The target was the HYR domain of human Sushi repeat-containing protein SRPX.

Target sequence: MEPPRIKCPSVKERIAEPNKLTVRVSWETPEGRDTADGILTDVILKGLPPGSNFPEGDHKIQYTVYDRAENKGTCKFRVKVRV

Starting sequence of the 84-residue minibinder: GEDEDEILDRVARRIYRLAKRYSKEEIAERLGLRRSSRSRFRALPSGSGKSRDGIYYFRPEGKYIYIAFEDKNGREEYYINVLQ

Folding the sequences together gives this model.
Amino acid sequence: MEPPRIKCPSVKERIAEPNKLTVRVSWETPEGRDTADGILTDVILKGLPPGSNFPEGDHKIQYTVYDRAENKGTCKFRVKVRV
Amino acid sequence: GEDEDEILDRVARRIYRLAKRYSKEEIAERLGLRRSSRSRFRALPSGSGKSRDGIYYFRPEGKYIYIAFEDKNGREEYYINVLQ
């Protein structure tokens, strides 16, 4: 059976303003899609949540969904911040 | 090590299975979570998910995983020892 699919957003690299050590970064939470179960909105986030103040670095964000058969779909992206 | 990500994934999946149907108290009972009297979420969480009644957050730290449930009635914090 086909696992659920989830597509992560694309987030551009951010540069902090001269007097700041962090940048607030947000994105739209992705949804999973499954042939059998349709749209899956109950996602599991690993990493800092959208709207957080991100310090300098390369921050990994991962979303996971499961369908009713417990098949797993995962997507990853990075939030990159220079200070 | 056995690796913080693997342990976290396992705990997150258990909570996910229950969070769609059960209250935080029922989840705590089923998973053996213990109530925390001190806040452990001064730092940002390592992950989160949706629950029936709101949002849950989790953060591994040492031999424990701390879990917070946040809903319209407030926030309650729990923990579980994942090293036996």

All structures and outcomes described here were predicted computationally, and none was tested by experiment.

The first variant carried F58V, in strand 2 of the binder, and ranked worse than the starting design, which remained the baseline. Phe58 had rested against Ile44 of the target, whereas the valine variant could not be placed on the target with confidence. Valine may have been too short to fill the space left by the ring.

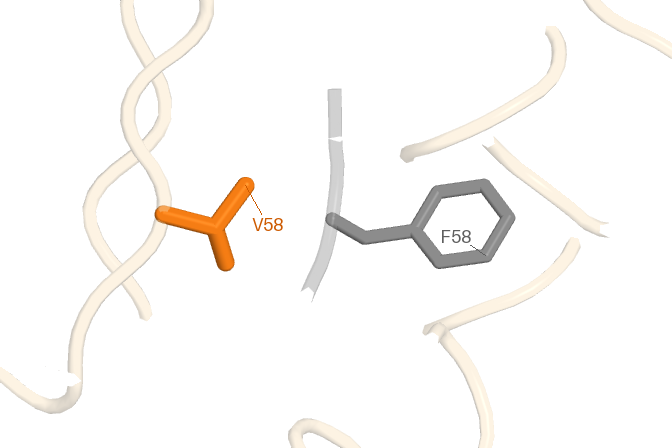
F58V, with the previous binder overlaid on the new pose, the old side chain gray and the new one orange; target residues, blue in close-ups, are too distant to appear here. Here and below, any dashes link polar atoms that lie close in one sampled model; the text goes by what most predictions agree on, which may be fewer bonds.

Y16W in helix 1 and A43S in a loop were together predicted to boost binding, and both entered the baseline. Tyr16 had lain against target residues Asp42, Ile44 and Tyr66 and formed a hydrogen bond to the Tyr66 backbone. Trp16 gave up that bond and the Asp42 contact, retained the other packing and reached the target's Glu70. The broader indole ring plausibly covered the nonpolar patch better. Binder position 43 made no consistent contact as either residue, although this variant could not separate the two mutations.

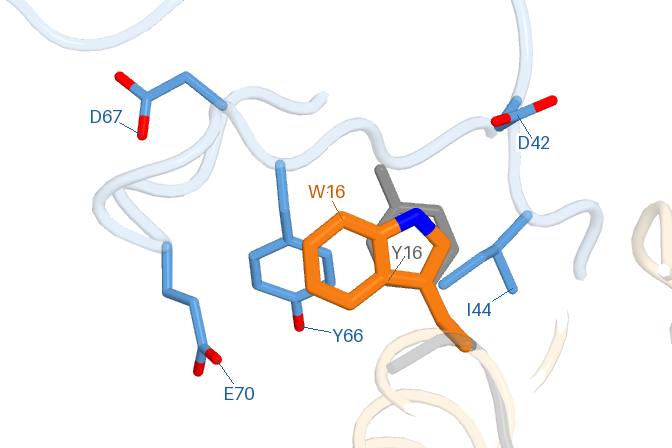
Y16W beside target residues Asp42, Ile44, Tyr66, Asp67 and Glu70.

The loop mutation L44Y was predicted to be neutral and was not retained. The binder's Leu44 had contacted Leu48 of the target, and tyrosine extended this contact to Pro49 and Ser52. The site apparently had room for a larger side chain but offered no net reward for it.

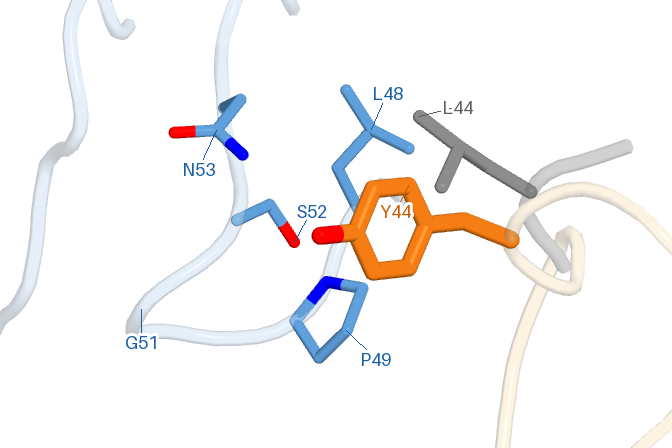
L44Y with target residues Leu48, Pro49, Gly51, Ser52 and Asn53.

P45K, in the same loop, ranked far worse than the baseline. Pro45 had only grazed the target's Gly47, Leu48 and Pro49, yet no reliable binding mode emerged with lysine. Because proline restricts the backbone, its value may have lain in shaping the loop that led into strand 1.

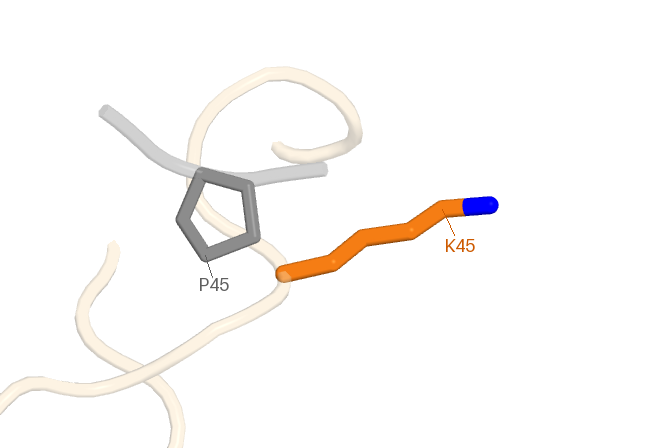
P45K, with the previous binder overlaid on the new pose and no target residue near enough to draw.

Combining S48R in strand 1 with G54D in strand 2 was predicted to destabilize the complex severely. Ser48 had shared a main-chain hydrogen bond with the target's Leu45, while Gly54 had no lasting contact with the target. The variant's placement was uncertain, so the contacts could not show whether the long arginine, the loss of a flexible glycine or both were responsible.

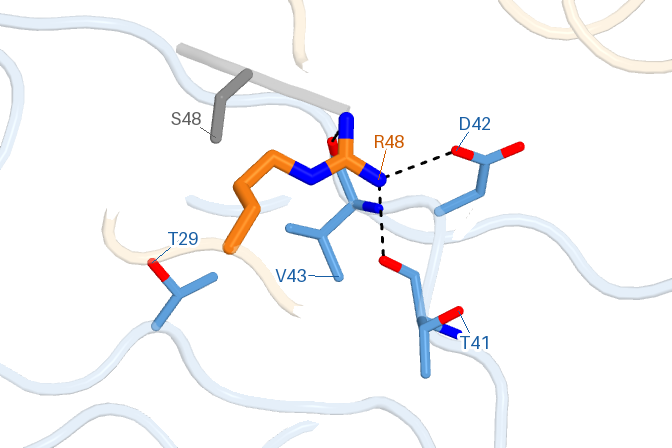
S48R, with the previous binder overlaid on the new pose, near target residues Thr29, Thr41, Asp42 and Val43.

The helix 1 mutations D9E and R17K were jointly predicted to diminish binding. In the baseline, Asp9 formed salt bridges with the target's Lys46 and Lys72, and Arg17 formed one with its Glu70. Both mutations conserved charge, yet the variant gave no dependable arrangement of the two chains. This suggested that side-chain length and shape mattered at one or both positions.

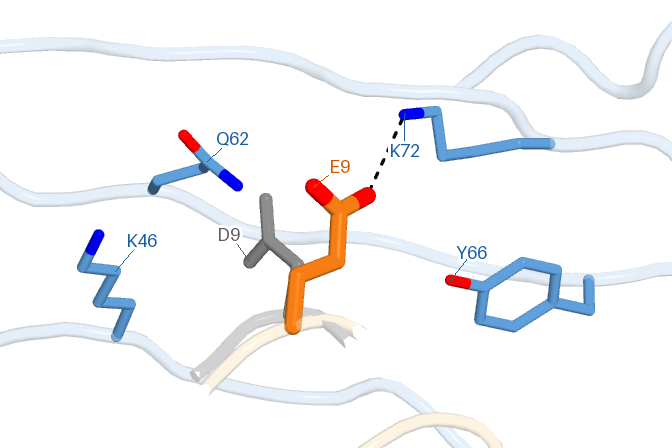
D9E among target residues Lys46, Gln62, Tyr66 and Lys72.

With S46Y in strand 1, the design ranked worse. Tyrosine preserved the backbone hydrogen bond between Ser46 and the target's Gly47. Elsewhere, the target's Asp42 gained a hydrogen bond from the binder's Trp16 and packing from both Trp16 and Lys20. These added contacts did not explain the decline.

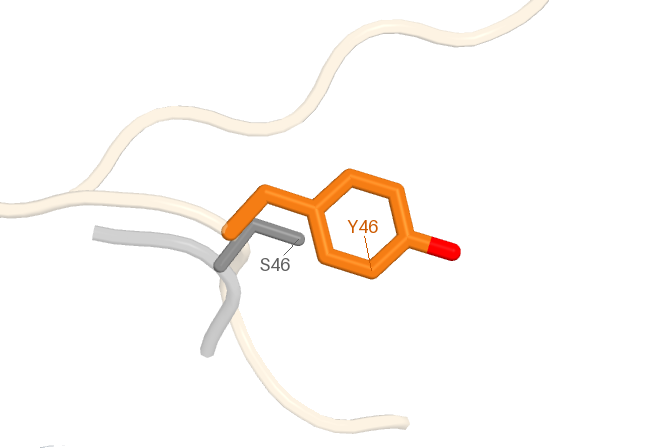
S46Y, with no target residue close enough to be shown.

A12I, in helix 1, was predicted to stabilize the complex and was carried forward. Ala12 had scarcely reached the target's Ile44, whereas isoleucine packed against it. Closer hydrophobic contact probably outweighed the accompanying loss of the salt bridge between the binder's Asp5 and the target's Lys46.

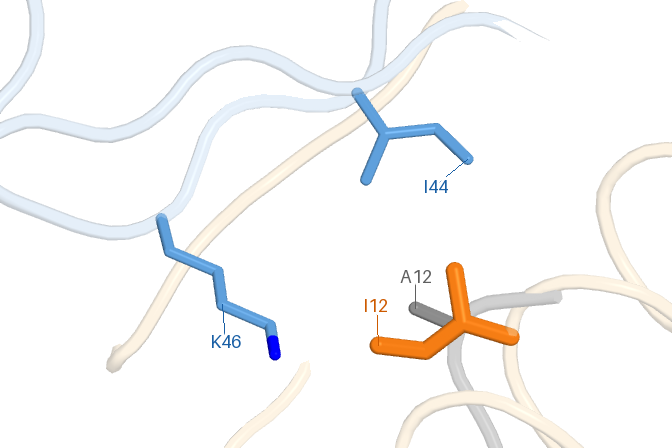
A12I next to target residues Ile44 and Lys46.

On this new baseline, F58L in strand 2 was predicted to be strongly deleterious. Phe58 had contacted both Ile44 and Lys46 of the target, and with leucine the binder could not be positioned reliably. Taken with the valine variant, this implied that hydrophobicity alone was insufficient and that the size or flatness of the ring mattered.

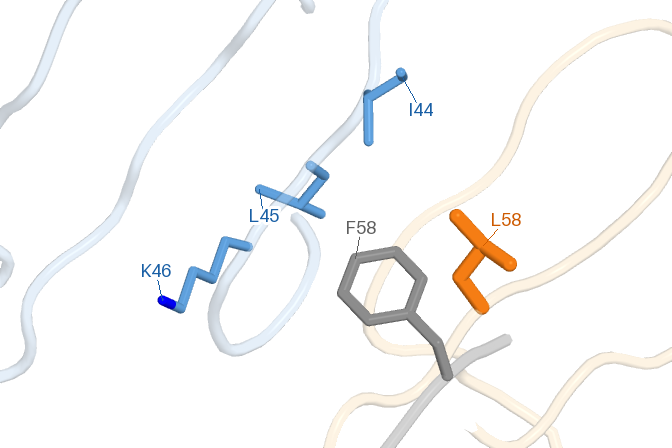
F58L facing target residues Ile44, Leu45 and Lys46.

A variant pairing K24P in helix 2 with S48L in strand 1 ranked far worse. Lys24 had made no persistent target contact, and the backbone bond from Ser48 to the target's Leu45 could not be assessed in the poorly defined complex that resulted. Proline can disrupt a helix, but its effect could not be separated here from that of the leucine.

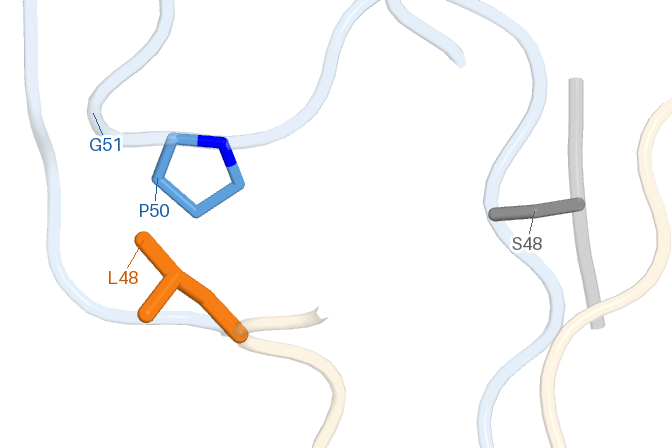
S48L, with the previous binder overlaid on the new pose, near target residues Pro50 and Gly51.

L44M in the loop and S48K in strand 1 were together predicted to diminish binding. Methionine contacted the target's Leu48 as leucine had, while lysine kept the backbone bond to the target's Leu45 and added packing against it. The contacts thus offered no clear cause, and neither mutation was examined alone.

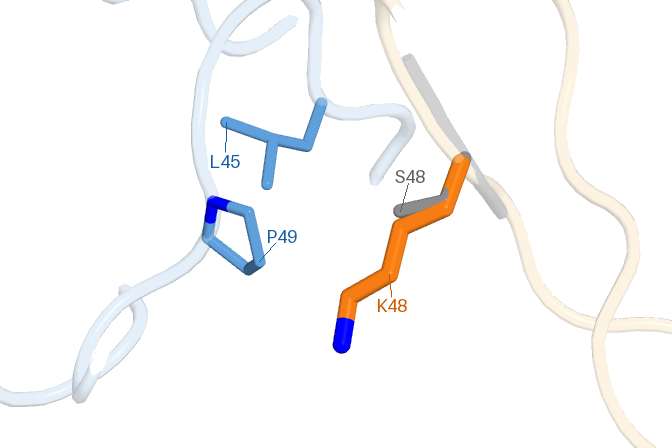
S48K alongside target residues Leu45 and Pro49.

S46E ranked about level with the baseline, so serine was kept. Glutamate maintained the hydrogen bond from strand 1 to the target's Gly47. Since that bond used only backbone atoms, some freedom in the side chain was plausible, although it had not extended to tyrosine.

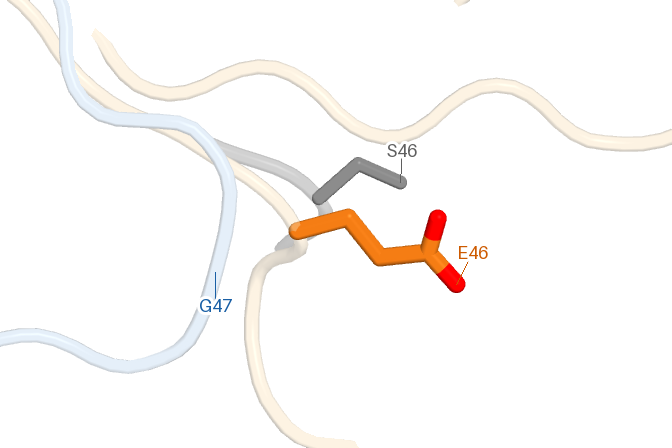
S46E opposite the target's Gly47.

G49F, also in strand 1, was predicted to be beneficial and became part of the baseline. Gly49 had merely brushed the target's Val43, whereas phenylalanine settled against its Ile44. The surrounding interface shifted as well. The binder's Asp5 regained its salt bridge with target Lys46, Asp9 packed against the same lysine, and Pro45 packed against target Pro49. In exchange, binder residues Asp9, Trp16 and Phe58 lost their contacts with target residues Lys72, Glu70 and Ile44, respectively. The gain could have come from the new ring covering Ile44, from this wider adjustment or from both.

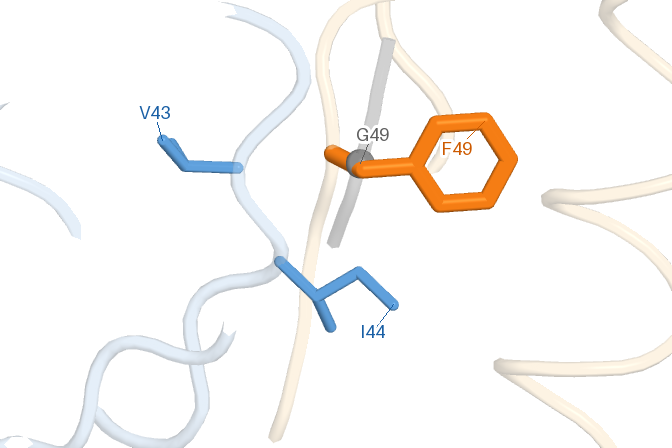
G49F with target residues Val43 and Ile44.

The loop mutation P45A, made with S48I in strand 1, was predicted to destabilize the complex greatly. Pro45 had rested on the target's Pro49 and Ser48 had bonded to the backbone of its Leu45, but the variant yielded no trustworthy binding geometry. A looser loop, a bulkier strand residue or both might have contributed.

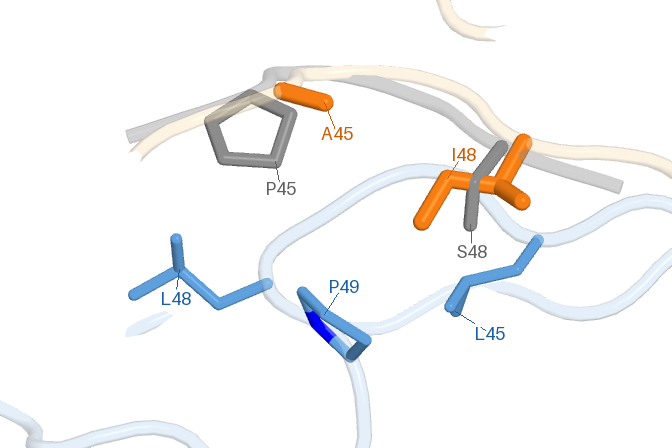
S48I and P45A near target residues Leu45, Leu48 and Pro49.

S46Y was then introduced into the baseline containing Phe49, where it again ranked worse. The backbone bond to the target's Gly47 persisted and the binder's Leu44 gained contact with target Ser52, but Pro45 no longer packed against target Pro49. Two declines with tyrosine, set against the neutral glutamate, suggested that a bulky ring suited this position poorly.

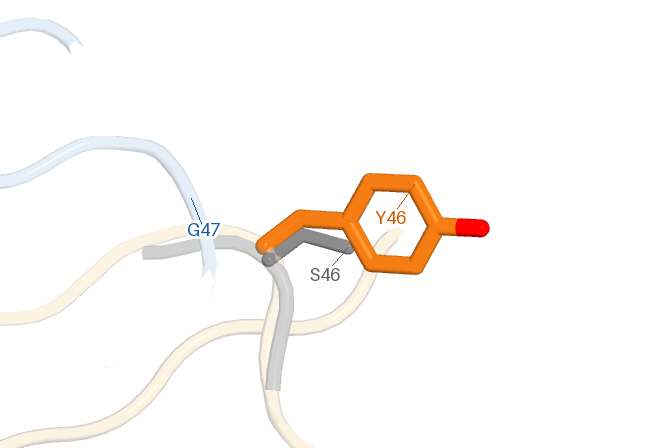
S46Y opposite the target's Gly47.

D9Y, in helix 1, was predicted to diminish binding sharply. Asp9 had both packed against the target's Lys46 and formed a salt bridge with it. Tyrosine replaced these interactions with a hydrogen bond to target Tyr66, and the binder's Phe49 lost its packing on target Ile44. A large, uncharged ring was apparently a poor substitute for a compact carboxylate beside this lysine.

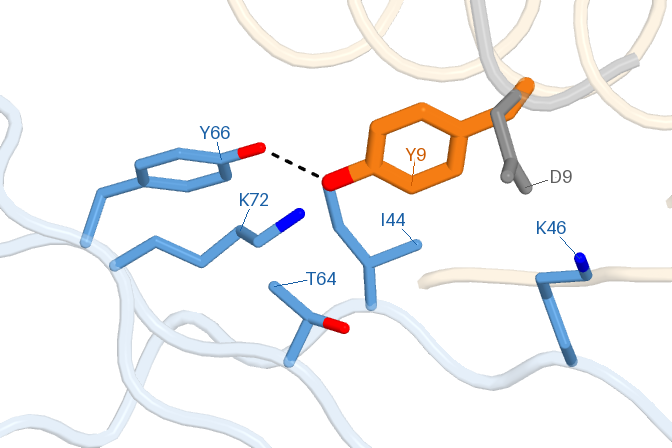
D9Y among target residues Ile44, Lys46, Thr64, Tyr66 and Lys72.

The loop variant P45I ranked worse. Where proline had packed against the target's Pro49, isoleucine only skimmed Gly47, Leu48 and Pro49, and the binder's adjacent Leu44 lost its hold on Leu48. As with lysine, the result was consistent with proline holding the loop in a shape that fitted the target.

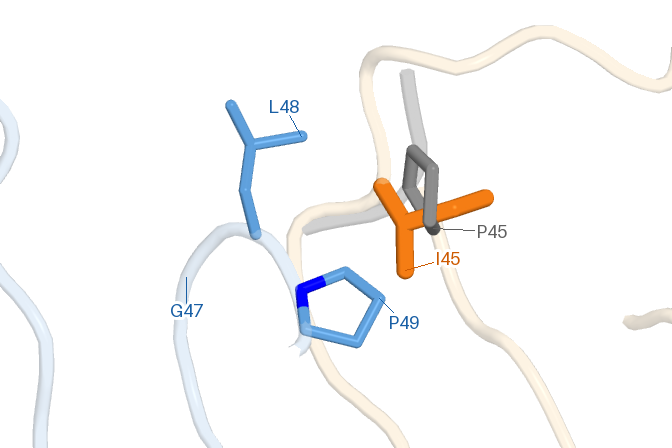
P45I beside target residues Gly47, Leu48 and Pro49.

Made on its own, S48L in strand 1 was predicted to be highly deleterious. Leucine retained the backbone bond to the target's Leu45 and added packing on Leu45 and Pro49, while the binder's Arg17 gained packing on target Glu70. However, the binder's Pro45 lost its contact with Pro49, so the larger side chain may have crowded the loop out of place. This variant showed that S48L could cause a large decline without K24P.

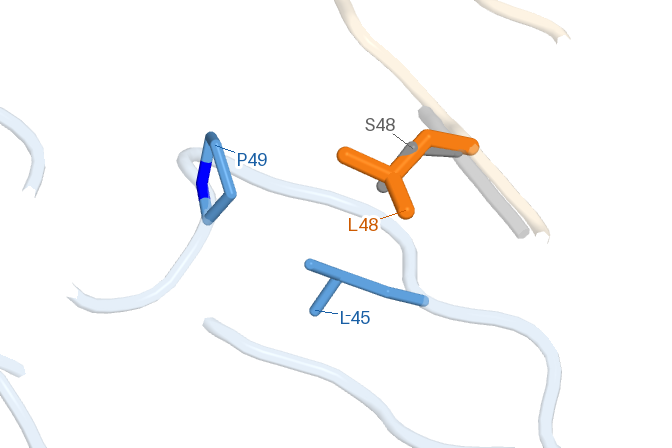
S48L with target residues Leu45 and Pro49.

G1D at the binder's N terminus and W16Y in helix 1 were together predicted to destabilize the complex. Position 1 had no stable target contact before or after. Tyr16 kept the packing of tryptophan on target Ile44 and Tyr66, and added packing on target Asp42 and a hydrogen bond to its backbone. The binder's Arg17 also gained packing on target Glu70. These gains did not account for the outcome, but both comparisons at position 16 favored the design with tryptophan, although each included a second mutation.

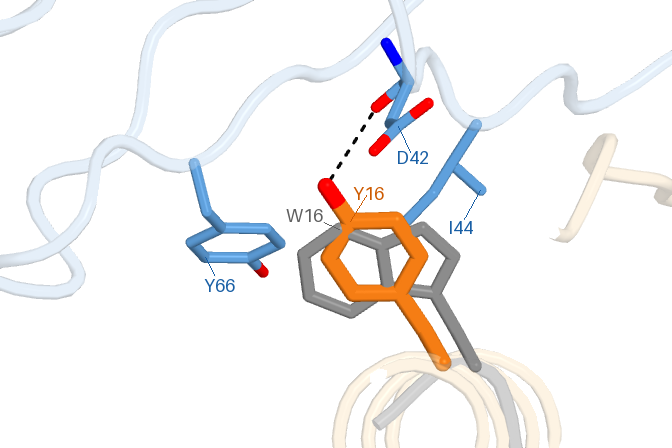
W16Y beside target residues Asp42, Ile44 and Tyr66.

The best design overall therefore carried A12I, Y16W, A43S and G49F. It ranked far better than the starting design, and its interface was predicted with moderate confidence.

Final sequence: GEDEDEILDRVIRRIWRLAKRYSKEEIAERLGLRRSSRSRFRSLPSGSFKSRDGIYYFRPEGKYIYIAFEDKNGREEYYINVLQ

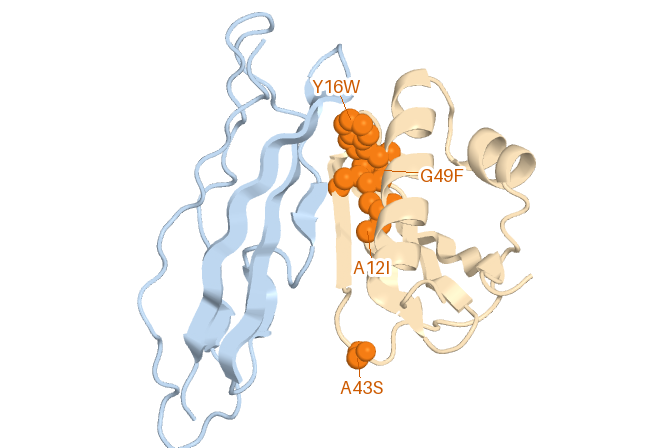
The final complex, with the target pale blue, the binder pale orange and the side chains that differ from the start shown as orange spheres.

Taken together, the predictions favored a binder that covered the target's Ile44 and Tyr66 with large nonpolar side chains, notably Trp16 and Phe49. Isoleucine was preferred to alanine at binder position 12, and phenylalanine to smaller aliphatic residues at position 58, although neither position was among the final design's main contacts. Around this patch, helix 1 supplied complementary charges: Asp5 and Asp9 for the target's Lys46, Arg13 and Arg17 for its Glu70, and Lys20 for its Asp42. Of these binder residues, only Asp9 was mutated alone, and tyrosine there was strongly disfavored.

Along the target segment from Leu45 to Pro49, the predictions favored backbone pairing through the binder's Ser46 and Ser48, supported by Leu44 and a rigid Pro45. The binder tolerated tyrosine at position 44 and glutamate at position 46 without gain. The changes to avoid were replacing Pro45, placing tyrosine at position 46 and enlarging Ser48, even where the larger side chain added contacts with the target.